Client: Which surface of the target does this nanobody cover?

Consultant: Mostly a face of beta strands on a putative lipoprotein from Kurthia, mixing hydrophobic, polar and charged side chains.

Client: Here is the target: MKKIIAFILFSQLFLLTACENTTIFSGESKDWKNKYVSSDNDQSGDFDLVIMYIGKEPAPAKINYEYSLANKFNRKAENLELKDNKVQFEKVACDDCGITEDSTIPFGIQYNNKSEIIELEPK

And the starting nanobody, our current lead: QVQLQESGGGLVQAGGSLRLSCAASEHLSSLDKLGWFRQAPGKEREFVAAISTSGGFTYYADSVKGRFTISRDNAKRTQYLQMSSLKPEDTAVYYCAALRDGGFFIKPRDYDYWGQGTQVTVSS

Predicted structure:
Amino acid sequence: MKKIIAFILFSQLFLLTACENTTIFSGESKDWKNKYVSSDNDQSGDFDLVIMYIGKEPAPAKINYEYSLANKFNRKAENLELKDNKVQFEKVACDDCGITEDSTIPFGIQYNNKSEIIELEPK
Amino acid sequence: QVQLQESGGGLVQAGGSLRLSCAASEHLSSLDKLGWFRQAPGKEREFVAAISTSGGFTYYADSVKGRFTISRDNAKRTQYLQMSSLKPEDTAVYYCAALRDGGFFIKPRDYDYWGQGTQVTVSS
């Protein structure tokens, strides 16, 4: 009886944690595929970002990018080199970077004297 | 308090060009984004273009990409929207907008300051 009750309670706690929302925002253009992954509904949670070149032409040597999140948050980088056709950031901490399910993340990329906006939509 | 004033609207034939101006009451470098929106009768205000004041990134709605160009002149505290290859569906009131701090910038509610609008009418 005690082991069964403890297992059920443990399983319910596990189910509650397993039901924690992971929010994926993604967008694709002819040349780019970008993904923003938040694995925590906490306003201070980590995120992963992937910027991937998928174009038919040779990959650009360097890119500039800018993206914006909620709460007056803006991130950018210049002269970034691609490795294996991508730039990847993992477990980036960010204070109060909260977004909602109806948010669209505007993502700007400059490469080869071109500029694109890619809107990352929730999956 | 940032005050914005649009000018340069008017009537133009399809295929024509028009340049809108938006004068600001303070240095543009104190703002994060400068933008243009438009509103046709019976429709919601929609994003047209934006420019980052640092780094010079430009953003365009798909409907105007390749036809419209946003730019700025810091010395004159003025942003511009150069509109080319105009179509009747570009007919709208055009609003300039400014966003002081970073954040989203595609929706009207993302912007802190607004001009009063200037009418653009494209005849067929």

Consultant: Numbering runs sequentially along each chain, with no antibody scheme. Every structure and binding change here is computed by modelling, not measured.

Client: In CDR3, the binder's G103 makes a backbone hydrogen bond to the target's S68. Does G103I hold on more tightly?

Consultant: Seemingly not; its predicted grip loosens sharply, and no reliable pose emerges. A branched side chain may not fit here, or the loop may need glycine's backbone freedom.

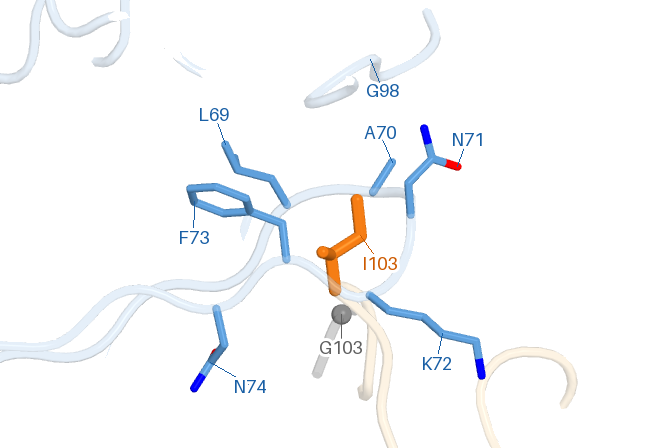
G103I near the target's L69 to N74, with the old side chain gray, the new one orange and target residues blue. Throughout, dashed lines are the polar contacts of just the one model drawn; the text goes by what most predictions agree on, which may be fewer bonds.

Client: In CDR2, F57 rests on the target's N64 and Q110. In CDR3, R109 has no steady partner and D112 grazes the target's K72. Would F57W/R109K/D112N outcompete the current lead?

Consultant: Yes, the prediction is that it would, so it becomes the current lead. W57 also reaches the target's E78, K109 and N112 make no lasting contact, and the binder's framework K65 gains a hydrogen bond to the target's S115 backbone. The broader ring may help, but the three substitutions cannot be separated.

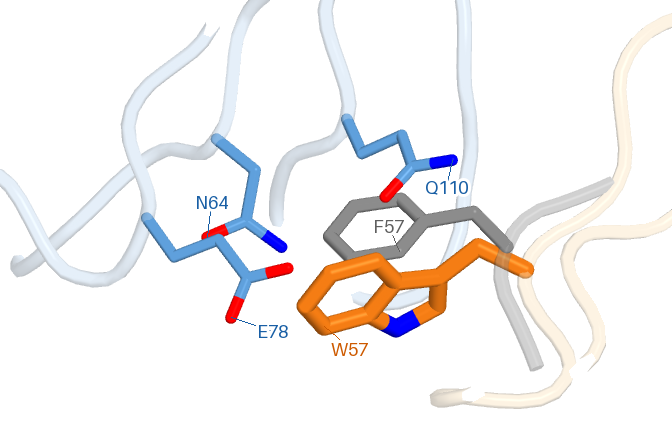
F57W with the target's N64, E78 and Q110.

Client: D32 in CDR1 just brushes the target's K76. Tell me whether D32Y gains or loses affinity.

Consultant: It loses much of its predicted affinity and has no dependable pose. Perhaps the ring crowds the loop, or the negative charge near that lysine is missed.

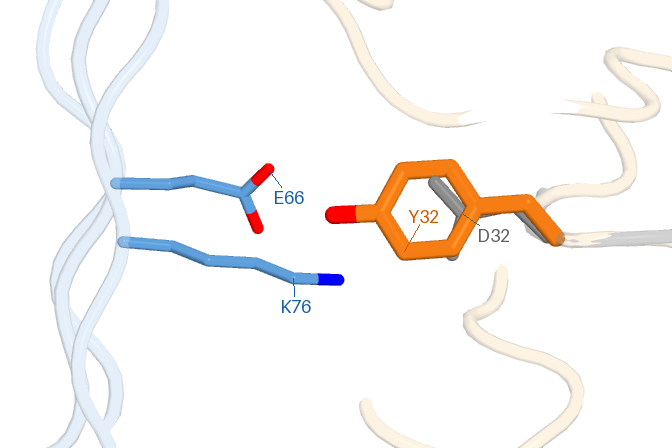
D32Y near the target's E66 and K76.

Client: F105 in CDR3 lies against the target's E66, G108 and I117. Does F105R grip more tightly?

Consultant: Seemingly yes, as modelled, and we carry it forward. R105 leans on the target's S68 and hydrogen-bonds to the L69 backbone. The binder's F104 gives up packing against Y67 and S68, takes over G108 and I117, and makes a backbone hydrogen bond to S68. Likely one ring suffices for that patch, while arginine suits the strand's polar backbone.

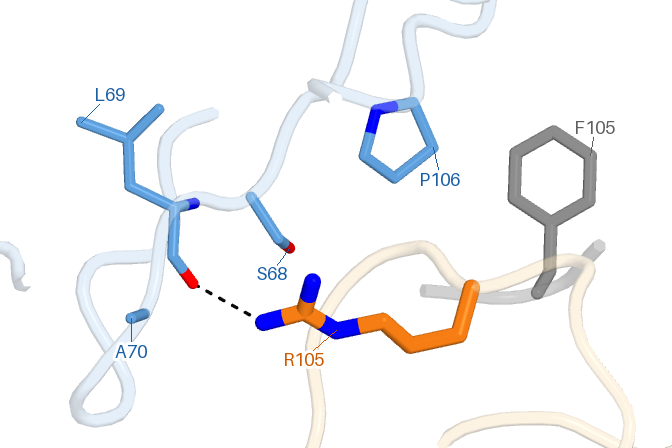
F105R with the target's S68, L69, A70 and P106.

Client: L99 in CDR3 has no steady target contact. Would the L99R mutant outcompete the current lead?

Consultant: No, it is predicted to lose badly. R99 finds no partner either, and the pose shifts. The binder's K33 loses its salt bridge to the target's E66, and T58 its backbone hydrogen bonds to Q110 and S115. New bonds from the binder's S52 to E66 and R105 to the T104 backbone apparently cannot compensate. Leucine may support the loop's shape from within.

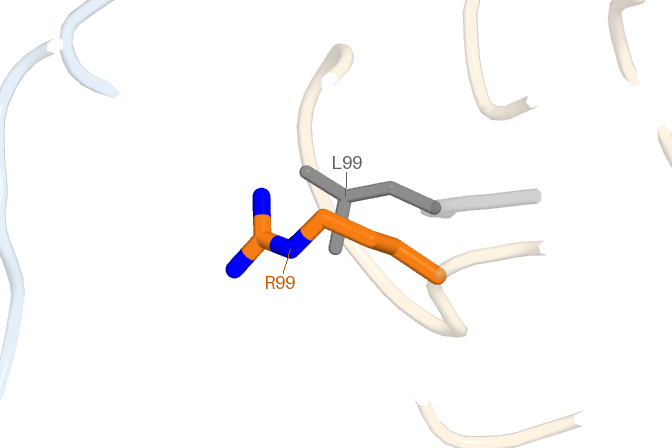
L99R, with no target residue close enough to draw.

Client: S54 in CDR2 hydrogen-bonds to the target's K76, while D32 and L99 now have no stable partners. Tell me whether D32Y/S54D/L99R gains or loses affinity.

Consultant: Predicted affinity falls steeply, leaving no trustworthy pose. D32Y and L99R each do harm alone, so this says little about S54D.

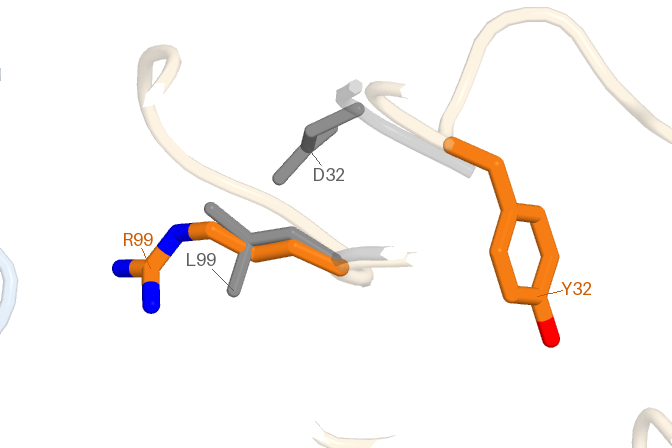
L99R and D32Y, with no target residue near enough to show.

Client: G55 in CDR2 has no lasting contact, nor does L99, while R105 meets the target's S68 and L69. Does G55N/L99R/R105F hold on more tightly?

Consultant: Seemingly not; its modelled grip loosens. N55 grazes the target's E78, R99 grazes N71, and F105 rests on I117. The binder's F104 leaves G108 and moves its backbone bond from S68 to N71. L99R and the reversal at 105 probably both cost something, though neither is isolated.

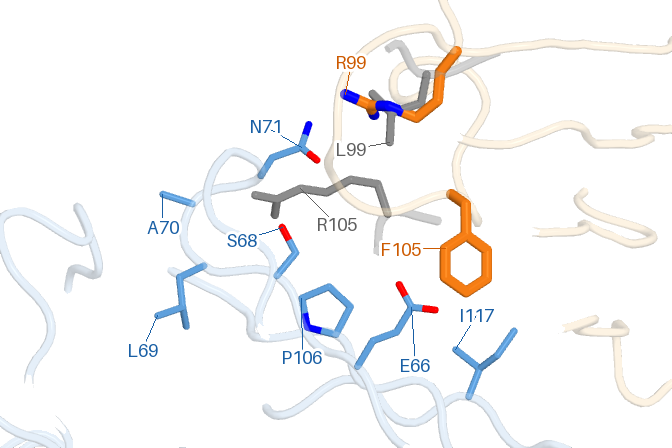
R105F and L99R with target residues including S68, L69, N71 and I117.

Client: In CDR2, S52 has no steady partner and W57 covers the target's N64, E66, E78 and Q110. Y59 hydrogen-bonds to E66 and also lies against G108, Q110, S115 and I117. Would S52V/W57F/Y59L outcompete the current lead?

Consultant: No, it is expected to lose by far, with no convincing pose. The starting design docks with F57, so I suspect Y59L, which removes both ring and hydroxyl, though S52V could contribute.

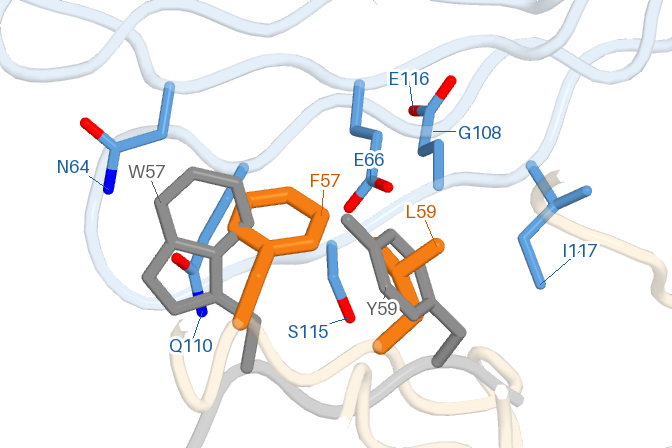
Y59L and W57F with target residues including N64, E66, Q110 and I117.

Client: Take just W57, with those same partners. Tell me whether W57N gains or loses affinity.

Consultant: Neither; predicted affinity is about unchanged, and the current lead stays. N57 keeps only the target's Q110. The ring's extra coverage of this polar patch apparently adds little, which cautions against crediting tryptophan for the earlier gain.

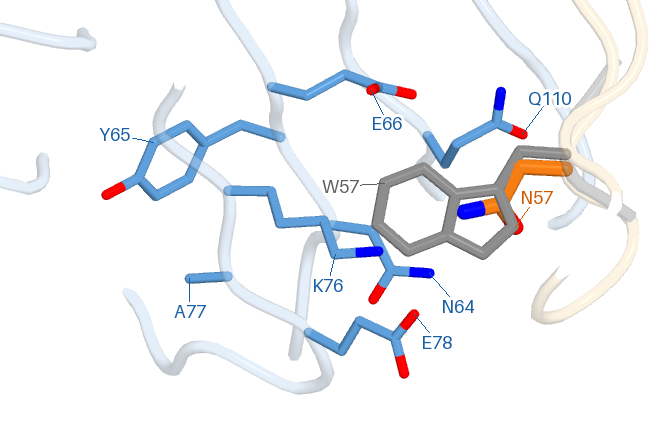
W57N with target residues including N64, E66, E78 and Q110.

Client: Y59 bonds to the target's E66, and G103 skims S68 and N74. F104 sits on E66, P106, F107, G108 and I117, with its backbone bonded to S68. Does Y59F/G103W/F104W hold on more tightly?

Consultant: Seemingly not; the computed grip is far looser and the pose uncertain. The lost hydroxyl or either bulky tryptophan could be responsible.

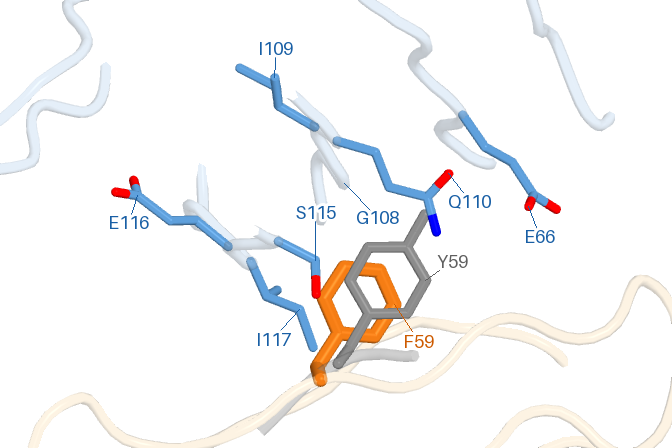
Y59F with target residues including E66, G108, Q110 and I117.

Client: K33 in CDR1 forms the salt bridge to the target's E66, F104 covers the patch around P106, and R105 bonds to L69. Would K33V/F104Q/R105I outcompete the current lead?

Consultant: No, it is predicted to fall far behind, without a credible pose. It removes a charge pair, an aromatic contact and a hydrogen bond together, so the blame cannot be divided.

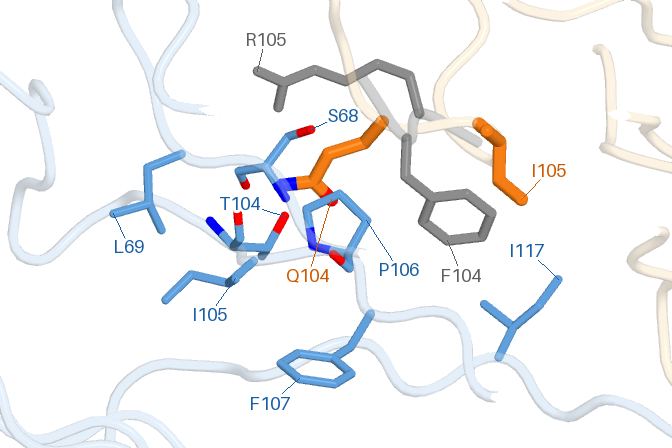
F104Q and R105I near target residues including S68, L69, P106 and I117.

Client: G55 has no steady partner on the target. Tell me whether G55N alone gains or loses affinity.

Consultant: It gains predicted affinity and becomes the current lead. N55 only brushes the target's K76 and E78, so contacts hardly explain this. An amide may suit those charged neighbours while tolerating a glycine-like turn. The earlier loss with G55N therefore probably comes from its companions.

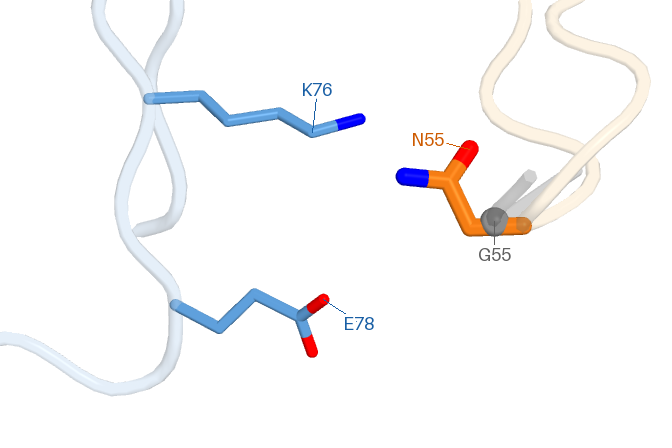
G55N with the target's K76 and E78.

Client: G102 in CDR3 lightly touches the target's N74. Does G102L grip more tightly?

Consultant: Seemingly not; its modelled grip stays similar, so we keep glycine. L102 lies against N74 and makes a backbone hydrogen bond to it. There appears to be room here, but a hydrophobic side chain may earn little on a polar surface.

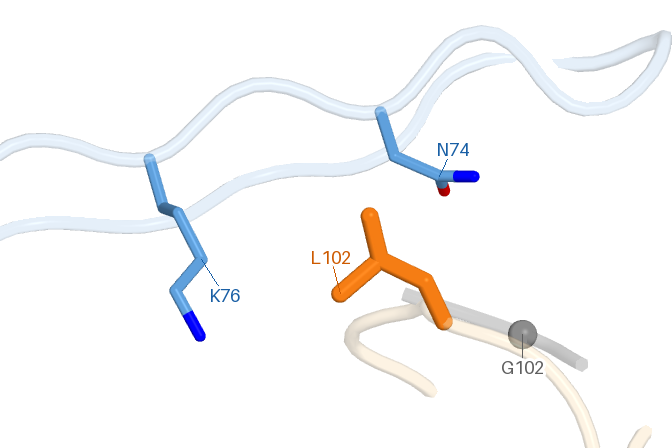
G102L with the target's N74 and K76.

Client: R105 hydrogen-bonds to the target's L69 backbone. Would R105T outcompete the current lead?

Consultant: No, the prediction has it losing. T105 merely skims the target's N71 and P106, and the binder's K107 loses its salt bridge to E119. The binder's S52 gains a bond to E66 and W57 reaches Y65, apparently without making up the difference. Threonine is probably too short to replace arginine's bond.

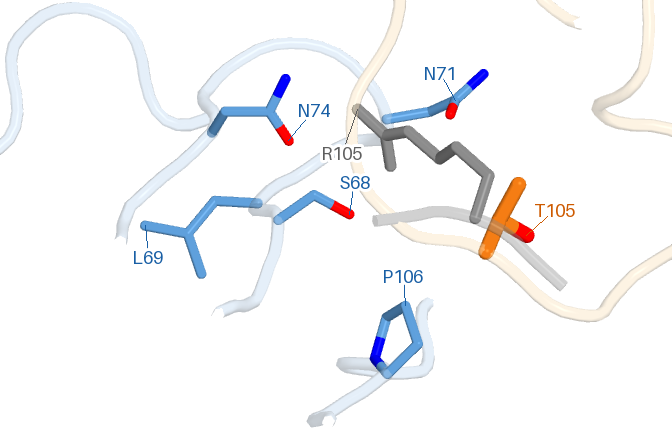
R105T with target residues including L69, N71 and P106.

Client: K33 pairs with the target's E66, W57 spans N64 to Q110, and G103 grazes E66, S68 and N74. Tell me whether K33H/W57K/G103T gains or loses affinity.

Consultant: It loses heavily in predicted affinity, and no clear pose remains. Mostly neutral histidine is a poor substitute in a salt bridge, and threonine may crowd position 103, but no single cause is established.

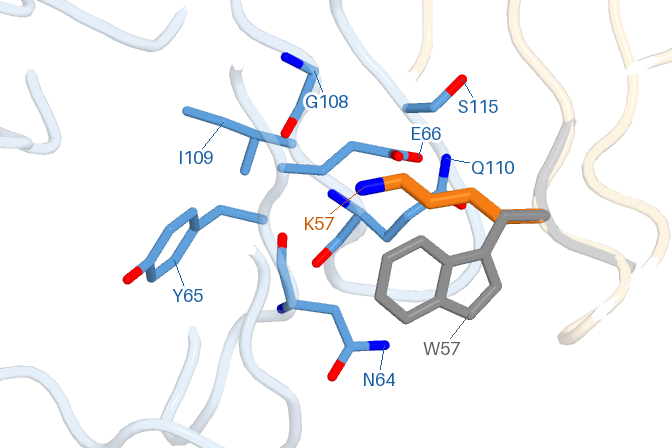
W57K near target residues including N64, E66 and Q110.

Client: W57 and G103 have those same contacts, and F104 lies over the target's P106, G108 and I117. Does W57F/G103A/F104Y hold on more tightly?

Consultant: Seemingly not; the predicted grip weakens drastically, with no reliable pose. Since position 57 tolerates change, either alanine's methyl or tyrosine's hydroxyl is the likelier problem.

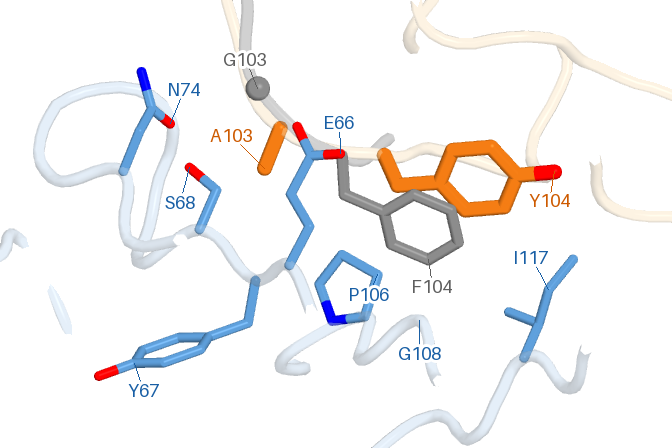
F104Y and G103A with target residues including E66, S68, P106 and I117.

Client: Which design comes out best overall?

Consultant: The one carrying G55N/F57W/F105R/R109K/D112N, which has a confident modelled interface and is predicted to bind far better than the start: QVQLQESGGGLVQAGGSLRLSCAASEHLSSLDKLGWFRQAPGKEREFVAAISTSNGWTYYADSVKGRFTISRDNAKRTQYLQMSSLKPEDTAVYYCAALRDGGFRIKPKDYNYWGQGTQVTVSS

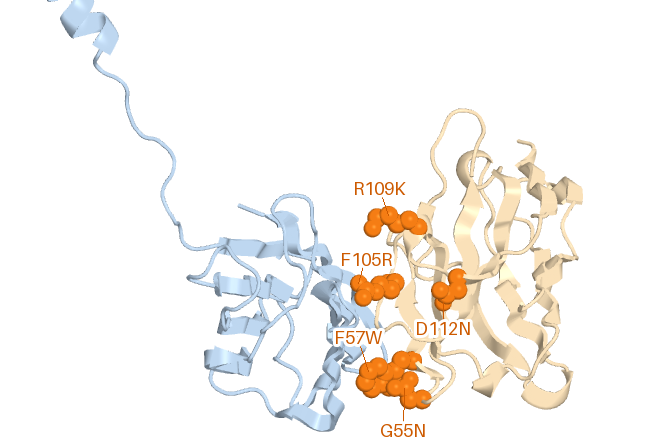
The whole complex, target pale blue and binder pale orange, with side chains that differ from the start as orange spheres.

Client: What does this target want from a binder?

Consultant: The predictions favor a positive charge and a hydroxyl for the target's E66, supplied by the binder's K33 and Y59. They favor hydrophobic cover around the target's P106, G108 and I117, shared among the binder's F104, Y59, I106 and framework F47. K33, Y59 and F104 change only in combined mutants, so their individual importance is inferred.

Around that core, the binder's T58 and K65 bond to the target's S115, and K107 pairs with E119. Long, polar arginine is preferred at binder position 105, reaching the L69 backbone, and asparagine at 55. Position 57 accepts asparagine, and 102 accepts leucine.

Avoid tyrosine at 32, arginine at 99, and threonine or phenylalanine at 105. Keep glycine at 103: every mutant replacing it loses its pose, although only isoleucine is tried alone.